# An antibody Fv against an eL14 domain protein

The binder covered a patch of β-strand and neighbouring loops, where hydrophobic side chains lay among charged ones, on a eukaryotic protein containing the large ribosomal subunit protein eL14 domain. All structures and binding effects here were computed and would need experimental confirmation.

Target: MPFRRYVELGRVAMVNYGPDYGKLVVIVDFIDQNRALVDAPGMVRCQYNFKRLGLTDQVISVGKTPSKEELKAAWDSADVAGTFAASSWGKKLAKRKAKVESTDFSRYKDMVARVKRNRKVRAAMKA

Starting Fv: VH: EVQLVESGGGLVKPGGSLKLSCAASGFKDVYYFMSWVRQSPEKRLEWVAEVDDGDGTTYYPDTLTGRFTISRDNAKNTLYLEMTSLRSEDTAMYYCASRTLTLYYWGQGTLVTVSA VL: DIVMTQSPSSLAVSVGEKVTMSCRSSQSLYTALLKKNFLAWFQQKPGQSPKMLIYWASYRDSGVPDRFTGSGSGTDFTLTISSVQAEDLAVYYCKQFYKHQTFGGGTKLEIK

Structure prediction before any mutation:
Amino acid sequence: MPFRRYVELGRVAMVNYGPDYGKLVVIVDFIDQNRALVDAPGMVRCQYNFKRLGLTDQVISVGKTPSKEELKAAWDSADVAGTFAASSWGKKLAKRKAKVESTDFSRYKDMVARVKRNRKVRAAMKA
Amino acid sequence: EVQLVESGGGLVKPGGSLKLSCAASGFKDVYYFMSWVRQSPEKRLEWVAEVDDGDGTTYYPDTLTGRFTISRDNAKNTLYLEMTSLRSEDTAMYYCASRTLTLYYWGQGTLVTVSA
Amino acid sequence: DIVMTQSPSSLAVSVGEKVTMSCRSSQSLYTALLKKNFLAWFQQKPGQSPKMLIYWASYRDSGVPDRFTGSGSGTDFTLTISSVQAEDLAVYYCKQFYKHQTFGGGTKLEIK
């Protein structure tokens, strides 16, 4: 039984455009009918148009405009990165990344790939 | 802890100009809108200008065009409203405000009187 | 611009009485994406700046007493004070944030 995901406080989303592309963020406030205020541990809180966000199924427990400490505590408690990695979306993304890396080469640019290879760092794979 | 303090109001003749200031402090993160809202002697409230504190985009109501300009100085954390071609109907208390859809902070206001 | 109409323009009640005031918009303020109405209520006590009481039509701001209840959806909204206190003497404004921003004309609450 499919449910629509809604834009709400605590909703985890992935950035679909711009310099933060692929990062997971949490909606922490609302600017207007088109834009959210988003944040994550280690980023500067900023605004995004909802159209630049892909909503995940996860909603974490935060109040509006939490402190960075409150956000980090809620983020860590909910294991946002791990929950996304275990989701079907996260699994599909991990498959695509592994396929691209296996066709790279290795064959060719090899030691550079090895140096960058923290491919198992799913937490670093910004959704 | 958020504080908004307006200044620059006063008496001005019709056709004159004024520049209002709002000193802002106590914000931890800088992604609020900053705005000016005025209140007429009849107690009518009117939003007159807004600036996105993140990217500097400005917004004005459709009914106010060309006479008011909002701006901010990030280094001084100060909001301005430049008003030109003032008319008697611009007489009001001018409030500095900061908001999201779930938060709203107001200053104490600065009085502008436009009278011959 | 979206026109906001408040009624009544004023009323007077005794402490302990229930008060209801209305706010109507010329267009729907509801968005399906957020499932929220972009309407807030403000209180302005004599000699003070306005203060937000209610956001998204029905959510109380921090520190606002439970006696204040916002309700309604779409174009028709209500602020109810369940048991008026002396300190509730104020003008109450609604404000839409759906397109630009417009305030209603206010409802003045007096205490007998």

H: and L: mark the binder's heavy and light chains, and unprefixed residues belong to the target. Numbering is sequential along each chain.

Initially, CDR-H3 ran along target residues Asp29 to Asp32 and reached Lys64. CDR-L1 covered Val7, Phe30 and Phe50, while CDR-H1 lay over Ile31, Leu37 and Cys46.

## H:arginine 99 to leucine, H:leucine 103 to histidine

These changes greatly reduced predicted engagement relative to the starting design. H:Arg99 had grazed Ile31, and H:Leu103 had rested against Lys64 and Thr65. The variant could not be placed reliably, so no new contacts explained the loss.

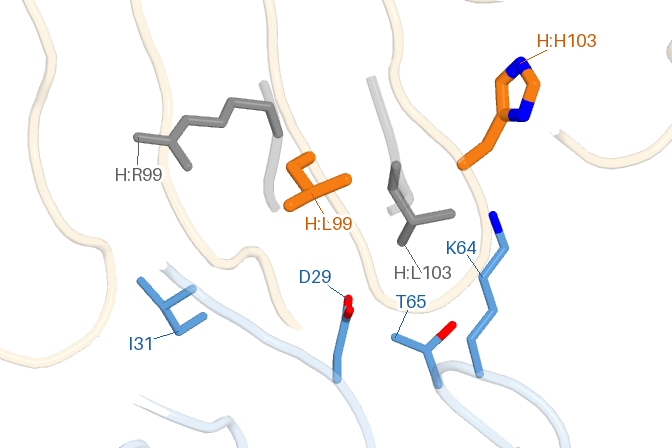
H:arginine 99 to leucine and H:leucine 103 to histidine, overlaid on the earlier pose, with old side chains gray, new ones orange, and target Asp29, Ile31, Lys64 and Thr65 blue. The close-ups each come from a single predicted structure, whose polar contacts are dashed; the text goes by what most predictions agree on, which may be fewer bonds.

## H:threonine 102 to asparagine, H:leucine 103 to isoleucine

Once these were introduced, the modelled interaction weakened sharply, leaving no dependable pose. H:Thr102 had hydrogen-bonded to Asp29 and made a backbone hydrogen bond with Lys64. That arrangement may tolerate little reshaping, though either change could have been responsible.

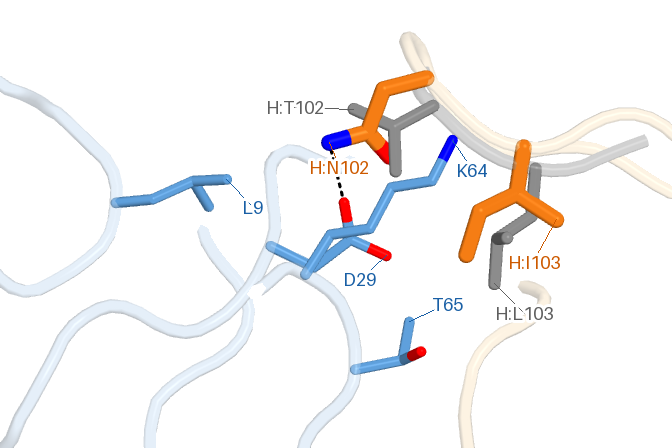
H:threonine 102 to asparagine and H:leucine 103 to isoleucine, near Asp29, Lys64 and Thr65.

## H:threonine 102 to isoleucine, L:tyrosine 55 to lysine

This pair lowered predicted affinity greatly, and the binding mode was again uncertain. Isoleucine lacks a hydroxyl to offer Asp29, and lysine put a positive charge where L:Tyr55 had leaned on Lys64. Both were plausible liabilities.

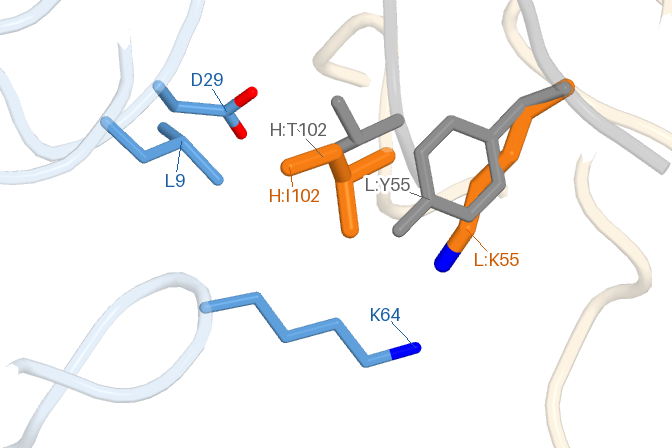
H:threonine 102 to isoleucine and L:tyrosine 55 to lysine, near Leu9, Asp29 and Lys64.

## H:phenylalanine 33 to tryptophan, H:tyrosine 59 to aspartate

This variant was predicted to bind about as tightly as the start and was not kept. The larger H:Trp33 retained Ile31 and reached Arg35, while H:Asp59 gave up a glancing contact with that arginine. CDR-H3 gained backbone hydrogen bonds to Asp29, but H:Asp52 lost its salt bridge to Arg35, so gains and losses may have cancelled.

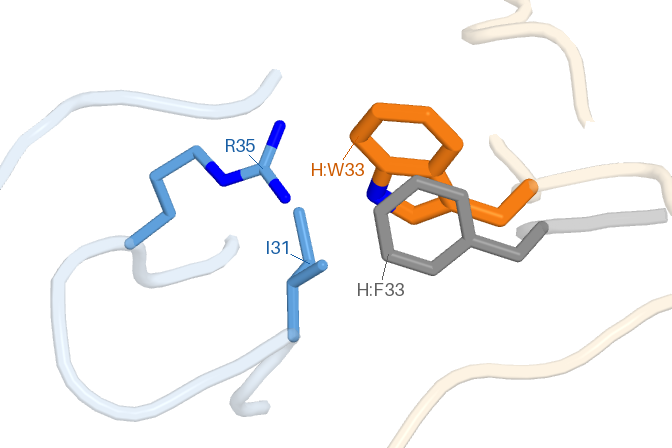
H:phenylalanine 33 to tryptophan, beside Ile31 and Arg35.

## L:leucine 34 to phenylalanine

Predicted engagement improved, and this variant became the current lead. The ring kept leucine's contacts with Val7, Phe30 and Phe50 and added Gln33. Next door, L:Leu33 gained a main-chain hydrogen bond with Val7, although H:Leu103 left Thr65. The broader aromatic face probably filled this hydrophobic patch better and settled the loop.

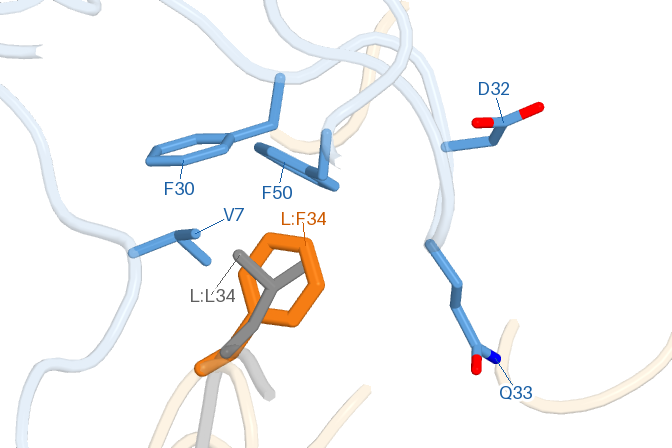
L:leucine 34 to phenylalanine, among Val7, Phe30, Gln33 and Phe50.

## L:phenylalanine 34 to arginine, L:tyrosine 98 to valine

With these changes, the computed interaction became far weaker. L:Arg34 hydrogen-bonded to the Gln33 backbone and still met Phe50, but abandoned Val7 and Phe30. L:Leu33 lost Val7 and Phe50, and L:Val98 lacked the earlier backbone hydrogen bond to Gln33. A charge on the hydrophobic patch probably contributed.

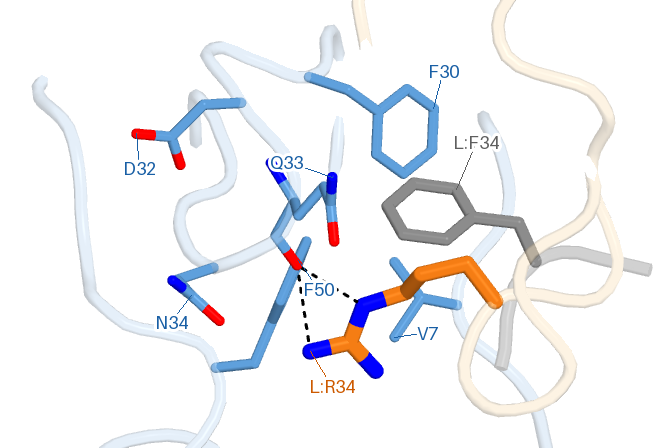
L:phenylalanine 34 to arginine, among Val7, Phe30, Gln33 and Phe50.

## H:tyrosine 32 to tryptophan, H:threonine 100 to histidine

Together these cut predicted affinity severely. H:Trp32 found a new contact on Leu37, but H:His100 only skimmed the strand where threonine had hydrogen-bonded to Asp29. The binder shifted, perhaps because the larger rings did not fit the original arrangement.

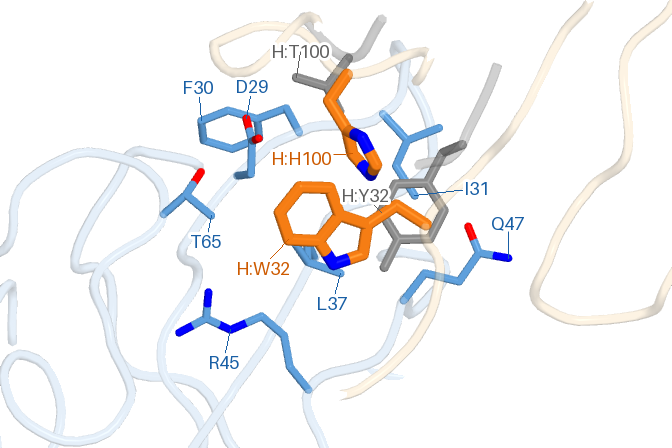
H:tyrosine 32 to tryptophan and H:threonine 100 to histidine, near Asp29, Phe30, Ile31 and Leu37.

## L:phenylalanine 34 to leucine, L:lysine 35 to arginine

The expected result was a looser binder than the current lead. L:Arg35 lay against Tyr6 as lysine had, while the restored leucine no longer reached Gln33. The main-chain bond between L:Leu33 and Val7 also disappeared, suggesting that the phenylalanine's benefit had been undone.

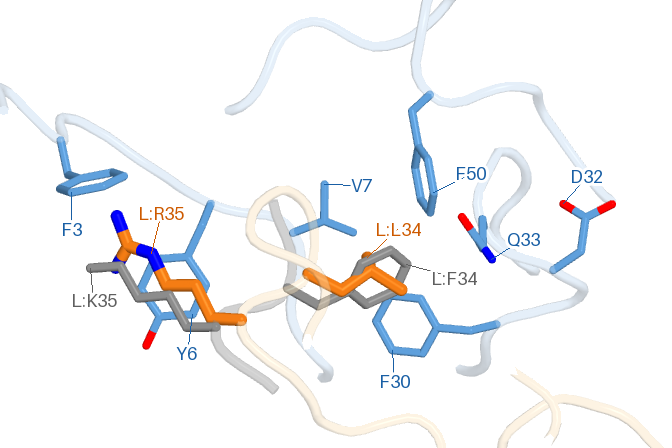
L:phenylalanine 34 to leucine and L:lysine 35 to arginine, near Tyr6, Val7, Phe30 and Phe50.

## L:leucine 33 to glutamate

This single change reduced modelled engagement. Leucine had covered Val7 and Phe50 and paired its backbone with that of Val7, whereas glutamate merely brushed Tyr6. A carboxylate is costly to remove from water, which probably kept it off this nonpolar surface.

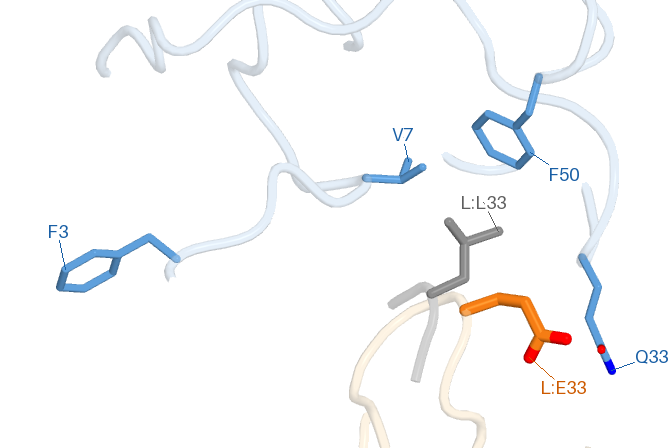
L:leucine 33 to glutamate, near Phe3, Val7 and Phe50.

## H:tyrosine 31 to phenylalanine, H:aspartate 53 to asparagine

Once these were made, the predicted interaction strengthened, and both were carried forward. H:Tyr31, though engaged at the start, had no persistent contact in the preceding lead. Phenylalanine nestled against Ile31, Leu37, Cys46 and Gln47, plausibly because it had no hydroxyl to bury. Neither H:Asp53 nor H:Asn53 held the target, but an indirect contribution remained possible.

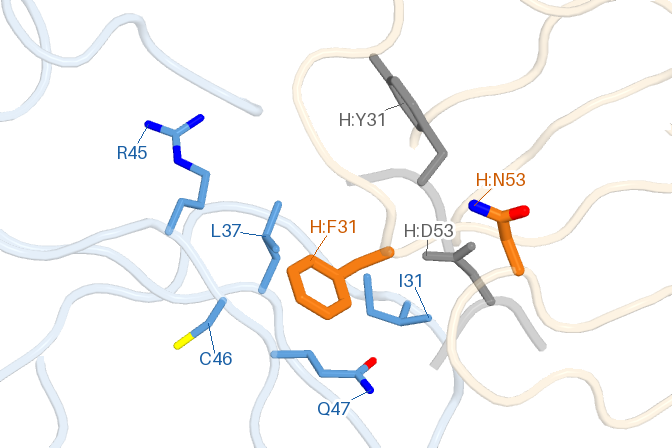
H:tyrosine 31 to phenylalanine and H:aspartate 53 to asparagine, with Ile31, Leu37, Cys46 and Gln47.

## L:asparagine 37 to serine, L:phenylalanine 97 to tyrosine

This pair raised predicted affinity and joined the current lead. L:Ser37, like asparagine, made no lasting target contact, and L:Tyr97 grazed Gln33 as phenylalanine had. The contacts did not explain the gain.

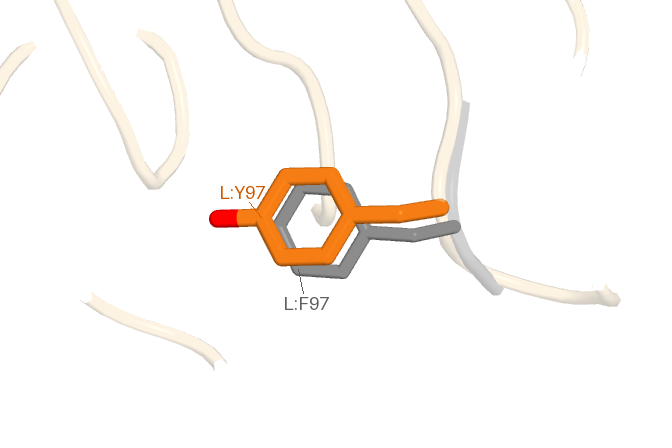
L:phenylalanine 97 to tyrosine, with no target residue close enough to draw.

## H:glycine 54 to glutamate, H:leucine 103 to serine

The prediction was a much looser binder. H:Glu54 added a hydrogen bond to Gln47, but the short H:Ser103 scarcely reached Lys64. L:Tyr55 also left Lys64, and H:Thr100 lost its packing against Asp29. Uncovering the lysine's aliphatic stem may have cost more than the new bond returned.

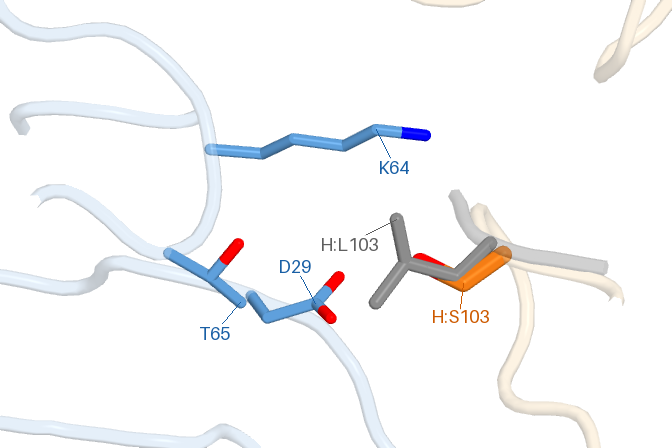
H:leucine 103 to serine, near Asp29, Lys64 and Thr65.

## L:lysine 36 to glutamate, L:tyrosine 55 to aspartate

Computed engagement fell far below that of the current lead. L:Glu36 met Phe30, where lysine had only brushed Tyr6. L:Asp55 formed a salt bridge with Lys64 but also sat close to Asp29. The pose shifted and H:Thr100 lost its hydrogen bond to Asp29, possibly because the two aspartates repelled each other.

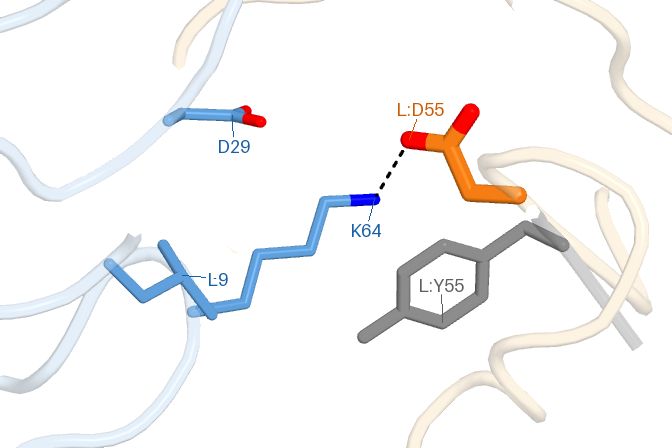
L:tyrosine 55 to aspartate, near Leu9, Asp29 and Lys64.

## L:threonine 31 to serine, L:alanine 32 to serine

With both serines in place, the modelled interaction was essentially unaltered, and the current lead stood. Only marginal contacts disappeared, L:Thr31 with Gln33 and L:Ala32 with Tyr6, so these side chains probably contributed little.

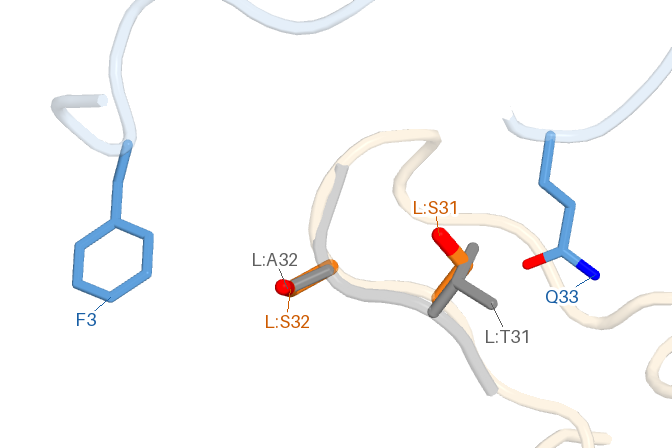
L:threonine 31 to serine and L:alanine 32 to serine, near Phe3 and Gln33.

## H:threonine 100 to arginine, L:lysine 35 to arginine

These changes left predicted affinity about the same and were not retained. H:Arg100 exchanged threonine's hydrogen bond for a salt bridge to Asp29 and extended over Phe30 and Ile31. L:Arg35 kept Tyr6 and hydrogen-bonded to the backbone of Phe3 and Arg4. However, H:Leu103 and L:Tyr55 came away from Lys64, perhaps offsetting those gains.

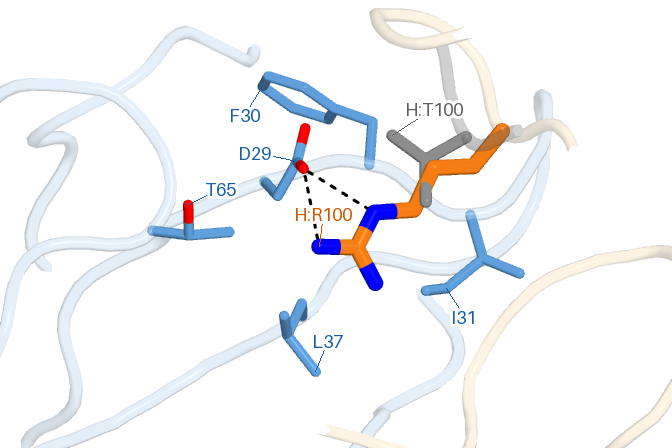
H:threonine 100 to arginine, beside Asp29, Phe30 and Ile31.

## The best design and what the target wants

The best design carried L:Phe34, H:Phe31, H:Asn53, L:Ser37 and L:Tyr97. It had a confidently modelled interface and was predicted to bind far better than the start.

Final Fv: VH: EVQLVESGGGLVKPGGSLKLSCAASGFKDVFYFMSWVRQSPEKRLEWVAEVDNGDGTTYYPDTLTGRFTISRDNAKNTLYLEMTSLRSEDTAMYYCASRTLTLYYWGQGTLVTVSA VL: DIVMTQSPSSLAVSVGEKVTMSCRSSQSLYTALFKKSFLAWFQQKPGQSPKMLIYWASYRDSGVPDRFTGSGSGTDFTLTISSVQAEDLAVYYCKQYYKHQTFGGGTKLEIK

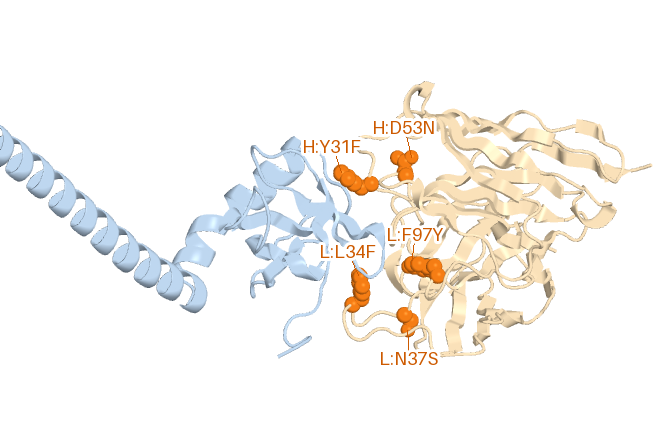
The final complex, with the target pale blue, the binder pale orange and side chains that differ from the start as orange spheres.

The predictions favored hydrophobic cover over Val7, Phe30 and Phe50, supplied by L:Leu33 and the aromatic L:Phe34. They also favored H:Phe31 over Ile31 and Leu37, although it was tested only alongside H:Asn53. L:Ser37 and L:Tyr97 helped as a pair, for no evident reason.

In CDR-H3, the preferred designs kept H:Leu101 backbone-paired with Phe30 and offered Asp29 hydrogen-bond donors through H:Thr100 and H:Thr102, with H:Arg100 tolerated in one pairing. Around Lys64, they kept the bulky H:Leu103 and L:Tyr55 and a salt bridge from L:Asp61.

The predictions argued against charges on the hydrophobic CDR-L1 patch and, less directly, against placing an acid near Asp29 or trading established packing for an extra polar bond.